# Mutating a minibinder against a Vibrionaceae thioesterase

The target was a thioesterase from Vibrionaceae: MDALQHINNTVYFRYFEDVRVVMLEELKVFDFVKSHNIGPVVASTRCDYRAPLVYPDTITTVSWVENIQEKRYTMKYEIHSHNQQRCVAEGEALIVYCDFNTGKSCPIPAETLEGLQAYVGGQ

The starting binder: QNFYLIIRIYDPDVGMSYTFYIRARAVRVNGKVELIWKILVILPEGLSEKEKKKIVKKHKKKIEKVMKENAKFVDRIMKEKEEKKKNQ

This is the structural model for those sequences.
Amino acid sequence: MDALQHINNTVYFRYFEDVRVVMLEELKVFDFVKSHNIGPVVASTRCDYRAPLVYPDTITTVSWVENIQEKRYTMKYEIHSHNQQRCVAEGEALIVYCDFNTGKSCPIPAETLEGLQAYVGGQ
Amino acid sequence: QNFYLIIRIYDPDVGMSYTFYIRARAVRVNGKVELIWKILVILPEGLSEKEKKKIVKKHKKKIEKVMKENAKFVDRIMKEKEEKKKNQ
């Protein structure tokens, strides 16, 4: 019973990936990958599990960007339970831009950098 | 500051959940954070525009309540970032 009511911890990484995909689509990153053969790669991820989620619940994943550098940036995530009124998980993903022709890291395109700034704060 | 939010709402009449992908901009009004937000995507895929409108209308009050709660979560995140900046 309780196991069927708890959300599996791997679901948190899916929520993180889903947010990232939607953001990349809005910033036109996939179009840039096709035309220039460069794009973001997840170099590492981390999730800190603070409380279990119990179904049914209303859940919000909040995400933003931190630490933008020439070739990398960090996506930040918090998962909030509306029943519990708290953060139940937090995490981050290190995103490194890569040139897929060479297999090596490369600078983030200027157009992508401009779009990312809106999610860092400073508006 | 912009944030991406994913909201998952269970609909017992259908026996399934709808997922809303939302872009939100945080603004301060009278010292409190409020969110200016737009639904970008609704899952599951394959919903007609007519079906999407019905789903949003049906769950309008819950979405609005959830977004008010989300403003409190975002306010805390922004305050924590501000404190981190001061300590550097």

All structures and outcomes here were computed, and none came from a binding measurement.

## Trial 1: F73I

F73I, in the binder's helix, was expected to help binding. The phenylalanine had rested against target H80, H82 and Q85, whereas isoleucine kept only H80. Elsewhere, binder L5 gained target V62 and binder Y10 gained target P56, so the smaller residue may have let the binder settle differently. This variant replaced the start as the reference, the best design so far.

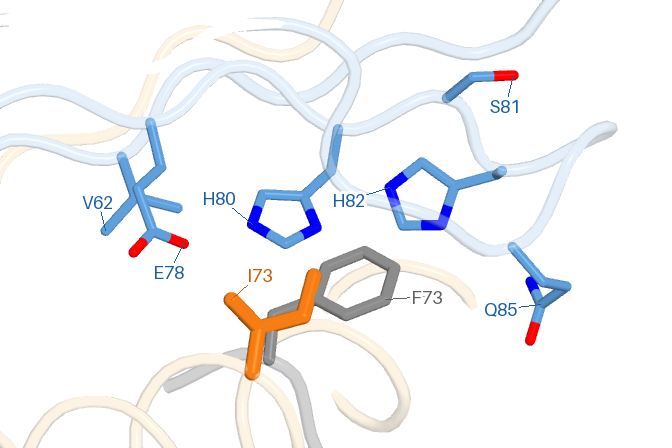
F73I, with the old side chain in gray, the new one in orange and target residues, including H80, H82 and Q85, in blue. Each close-up shows one of several predicted models, with close polar atoms joined by dashes; only those that persist from model to model count as bonds in the text.

## Trial 2: I73T+K85H

The helix mutations I73T+K85H left predicted binding about the same and were not kept. Threonine met target H80 as isoleucine had, and neither residue at binder position 85 had a lasting partner. Binder V66 lost touch with target T58, at no evident cost.

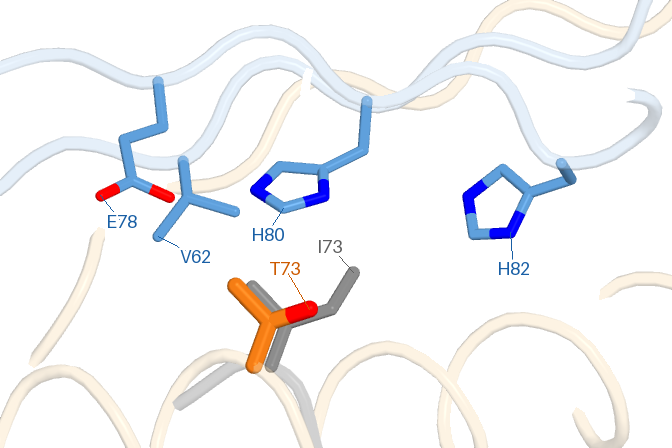
I73T beside target V62, E78, H80 and H82.

## Trial 3: F3N

F3N, in the binder's first strand, was predicted to diminish binding sharply and was dropped. The phenylalanine had lain against V62 and W64 on a target strand, while asparagine only grazed S63 and W64. A small polar amide was probably a poor cover for this hydrophobic patch, and new contacts elsewhere did not compensate.

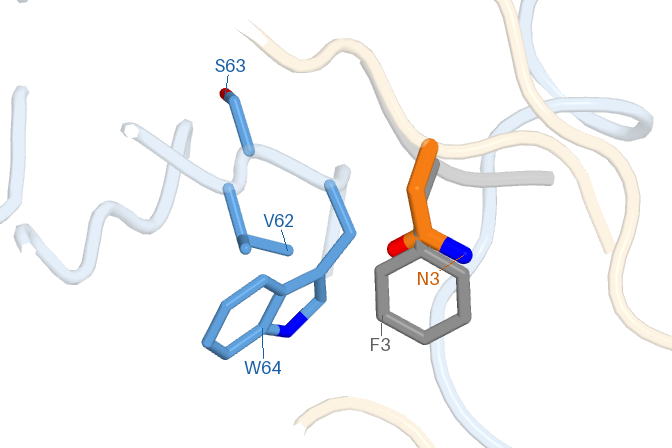
F3N opposite target V62, S63 and W64.

## Trial 4: Y4W+I77R

Y4W+I77R, in the first strand and the helix, made little difference to predicted binding, so the reference stood. Tryptophan retained tyrosine's contact with target M23 and a hydrogen bond to E26, and also reached W64, V65, M75 and Y119. Arginine stayed against target W64 and added salt bridges to E66 and E78. The richer contacts did not explain the flat result, and the mutations may have offset each other.

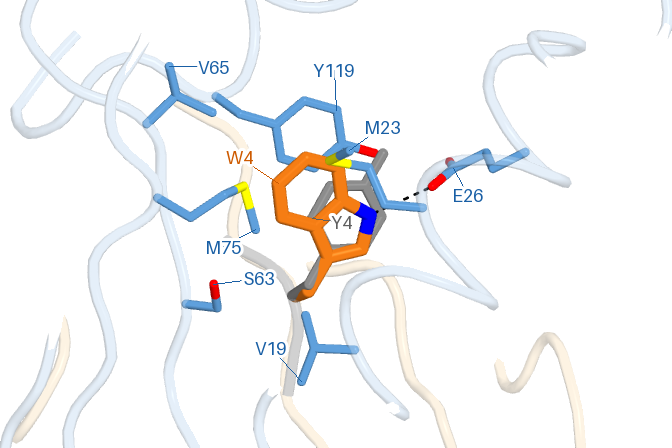
Y4W among target M23, E26, S63, V65, M75 and Y119.

## Trial 5: L5N

L5N was expected to neither help nor hurt and was left behind. This first-strand leucine had leaned on target T60 and V62, which asparagine merely brushed. Some contacts faded elsewhere, while others formed with target G121 and G122. Binder position 5 thus tolerated the same amide that had been so costly at position 3.

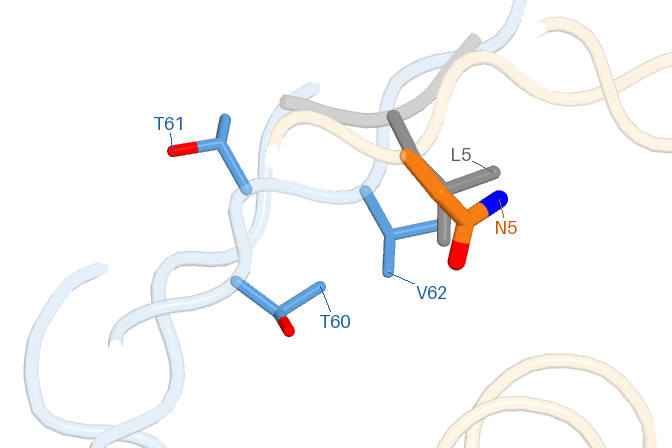
L5N alongside target T60, T61 and V62.

## Trial 6: N2M

With N2M, at the beginning of the first strand, the design was about as likely to bind, by the model. Asparagine had touched target Y119 and V120 and hydrogen bonded to the Y119 backbone. Methionine exchanged this for contact with A118 and Y119, apparently an even trade. The reference kept N2.

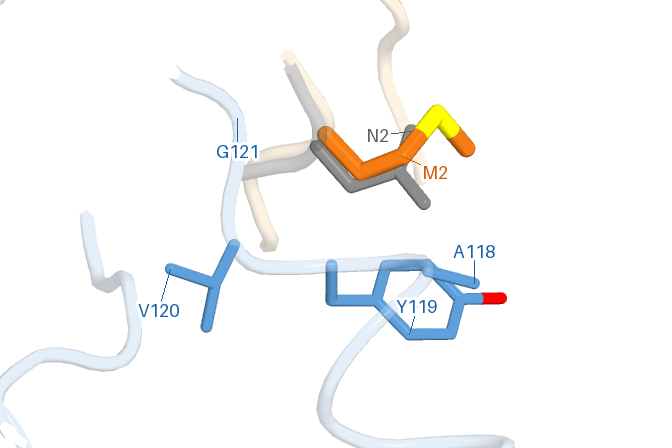
N2M near target A118, Y119 and V120.

## Trial 7: N2Q+I77K

N2Q+I77K was expected to give a much weaker binder and was discarded. Glutamine stayed beside target Y119 and formed a backbone hydrogen bond with A118. Lysine preserved isoleucine's contacts with target W64 and E78, adding a salt bridge to the latter.

However, binder R76 lost its own bridge to target E78, and binder F3 lost target W64. The lysine may have competed with its neighbor and disturbed the hydrophobic patch, but neither mutation was tested alone.

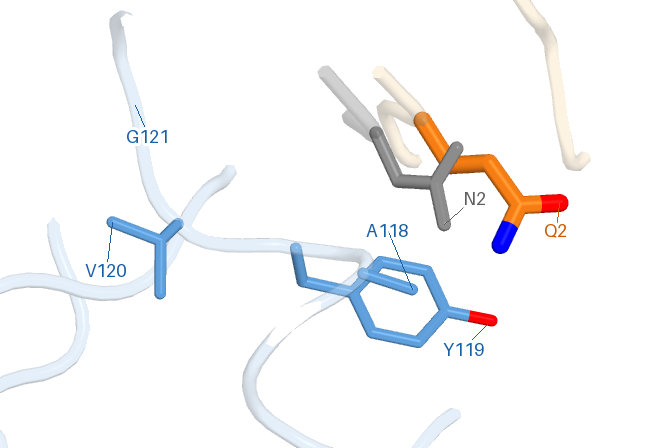
N2Q next to target A118, Y119 and V120.

## Trial 8: F3Y

F3Y had no clear effect on predicted binding and was not adopted. Tyrosine held on to target W64 but gave up V62. Retaining an aromatic ring probably spared it the heavy penalty seen with asparagine.

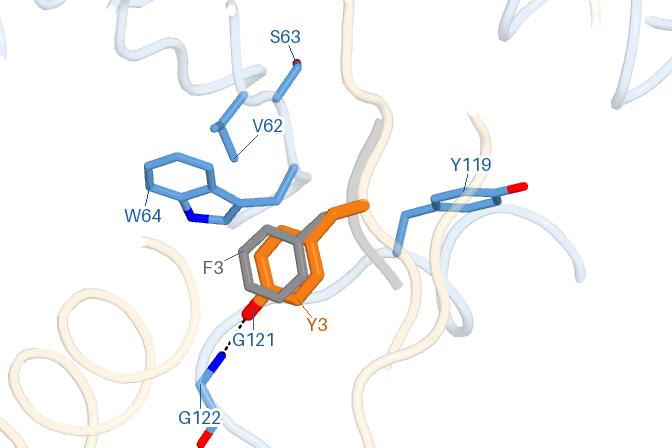
F3Y with target V62, S63, W64 and Y119.

## Trial 9: K85F

Predicted binding was essentially unchanged by K85F, near the end of the helix, and the reference stayed. The lysine had lacked a stable partner, and phenylalanine only skimmed target Q123, so the ring seemingly found little surface to bury. Binder K81 picked up target E66 and G122 without evident benefit.

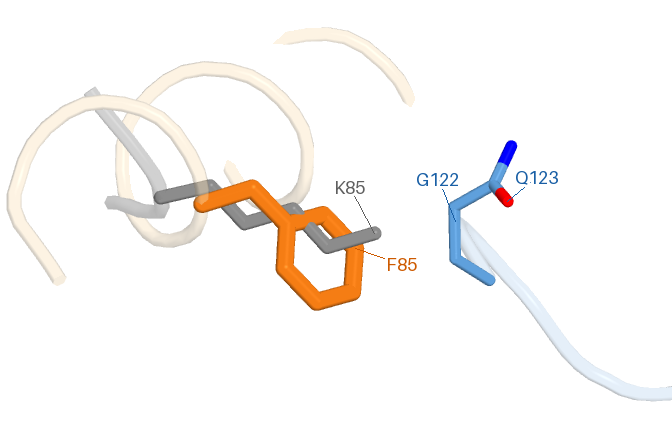
K85F near target G122 and Q123.

## Trial 10: K81Q

The helix mutation K81Q was predicted to boost binding and entered the reference. Lysine had made only glancing contact with target W64 and E66, and glutamine extended that light touch to G121 and G122. Binder K85 gained a hydrogen bond to the target's G122 backbone, and binder Q1 met target V120. The benefit may have been indirect, since the glutamine's own contacts hardly explained it.

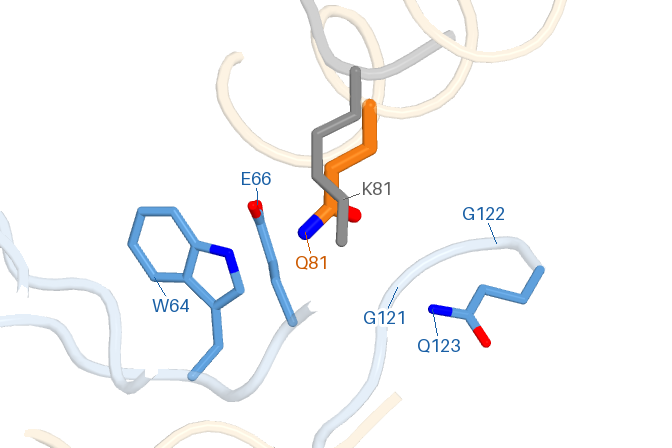
K81Q with target W64, E66, G121 and G122.

## Trial 11: F3S

F3S was expected to hurt badly and was rejected. Serine lost the ring's contacts with target V62 and W64 and scarcely reached S63 and Y119. Binder E69 also lost its hydrogen bond to target Q85. As with asparagine, a short polar side chain apparently could not replace a broad nonpolar surface.

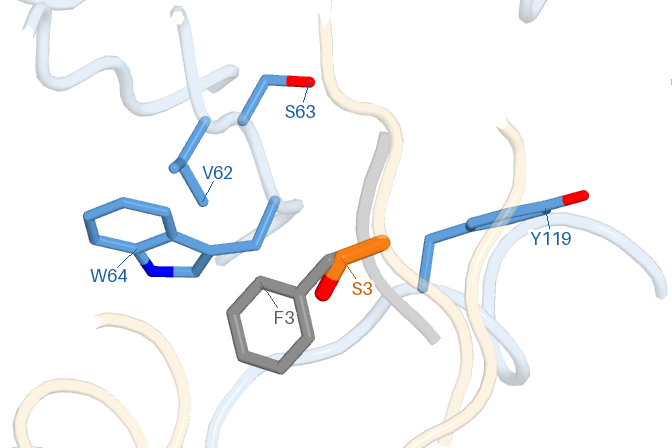
F3S facing target V62, S63, W64 and Y119.

## Trial 12: N2F+Q81M

N2F+Q81M made the design less likely to bind, by the model, and neither mutation was retained. Phenylalanine reproduced asparagine's contacts with target A118 and Y119, including the backbone hydrogen bond. Methionine sat more firmly against target E66 and G121 than glutamine had. These contacts offered no clear cause for the decline, and either mutation could have been responsible.

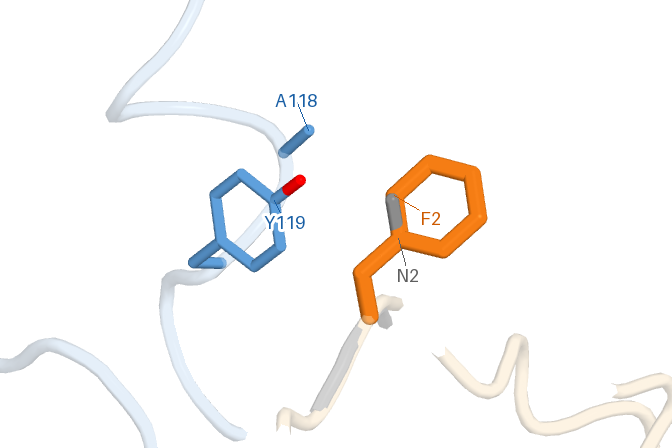
N2F beside target A118 and Y119.

## Trial 13: Y4M

Y4M was expected to make a stronger binder and was carried forward. Tyrosine had lain against target V19, M23, E26 and Y119, hydrogen bonding to E26 and Y119. Methionine gave up those bonds but kept V19, M23 and Y119, added V22 and preserved the backbone pairing with target S63. A flexible nonpolar chain plausibly fitted against these helical residues better than a rigid ring did.

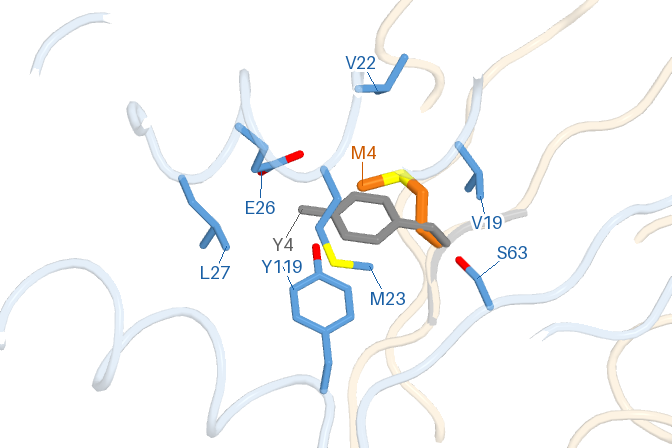
Y4M among target V19, V22, M23, E26, S63 and Y119.

## Trial 14: F3Y

Tried again on a reference that now carried K81Q and Y4M, F3Y was predicted to diminish binding and was set aside. Tyrosine touched target V62 and W64 just as phenylalanine did, although binder Q1 lost its hydrogen bond to the target's Y119 backbone. The local contacts did not explain the result. Given the earlier neutral outcome, the cost of the hydroxyl seemed to depend on the rest of the binder.

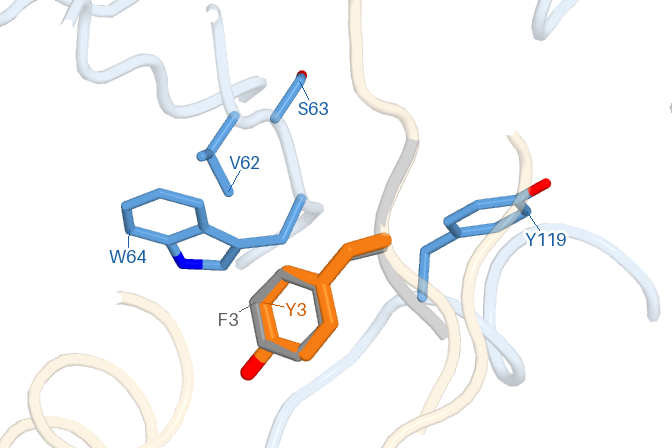
F3Y against target V62, S63, W64 and Y119.

## Trial 15: N2L+V41K

N2L+V41K, in the first and third strands, made the design more likely to bind, by the model, and both joined the reference. Leucine kept asparagine's contacts with target A118 and Y119. Valine had lacked a steady partner, while lysine came just within reach of target E25. Binder R8 also gained target Y15. Nonpolar contact from leucine or weak charge attraction from lysine might have contributed, but their effects could not be separated.

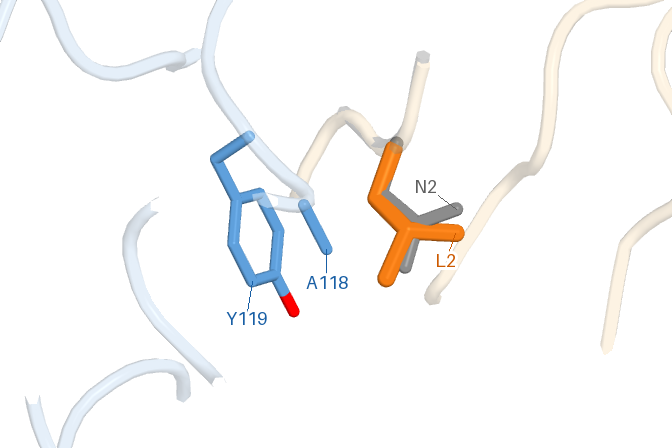
N2L next to target A118 and Y119.

## Trial 16: L2F+V66Q

L2F+V66Q was expected to hurt and was not kept. Phenylalanine matched leucine's contacts with target A118 and Y119. In the helix, valine had touched target T58 and H82, but glutamine kept only T58. Binder M4 also lost target E26, and binder L5 lost target T60. Phenylalanine at position 2 had now appeared in two unfavorable pairs, which cast suspicion on it without isolating its effect.

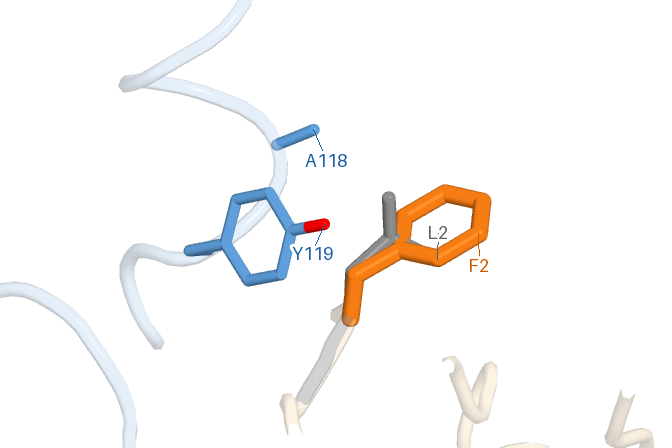
L2F alongside target A118 and Y119.

## Trial 17: M4F

M4F was expected to yield a weaker binder, so methionine stayed. Phenylalanine maintained contact with target M23, E26 and Y119 and the backbone pairing with S63, but lost V19 and V22. Binder R8 also parted from target Y15. Since this ring had no hydroxyl, the result suggested that shape mattered here as well as hydrophobicity.

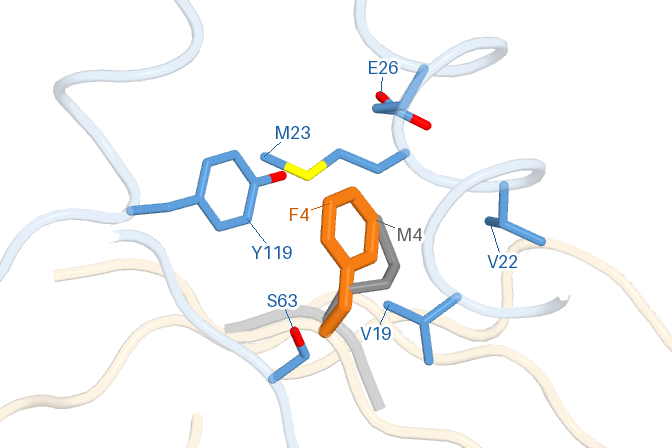
M4F among target V19, V22, M23, E26, S63 and Y119.

## The final design: N2L+Y4M+V41K+F73I+K81Q

The best design overall was the reference from trial 15: QLFMLIIRIYDPDVGMSYTFYIRARAVRVNGKVELIWKILKILPEGLSEKEKKKIVKKHKKKIEKVMKENAKIVDRIMKEQEEKKKNQ

It was expected to be a far stronger binder than the start, and its interface was predicted with confidence.

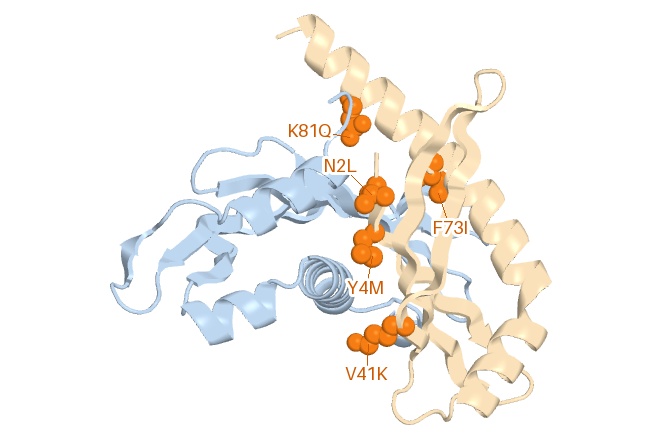
The whole final complex, with the target in pale blue, the binder in pale orange and the side chains that differ from the start as orange spheres.

## What this target wants from a binder

The predictions favored a first strand that paired with the target's backbone, joining binder positions 4, 6 and 8 to target S63, T61 and I59. The clearest side-chain preference was for phenylalanine at binder position 3, covering target V62 and W64. At position 4, flexible methionine did best against target V19, V22, M23 and Y119. Position 2 accepted asparagine, methionine or, in a paired change, leucine.

In the binder's helix, the predictions favored isoleucine over phenylalanine at 73, beside target H80, and glutamine over lysine at 81. The best design also kept nonpolar V66 and I77, hydrogen bonds from E69 and N70 to target H82, and salt bridges from R8, R23, R76 and K84 to target D18, E26, E78 and E66, respectively. None of these was tested individually.

Above all, the predictions argued against small polar residues at binder position 3. Tyrosine there was neutral at best, and tyrosine or phenylalanine at 4 trailed methionine. N2Q+I77K and the pairs containing phenylalanine at 2 were also disfavored. Extra contacts alone were no reliable sign of stronger predicted binding.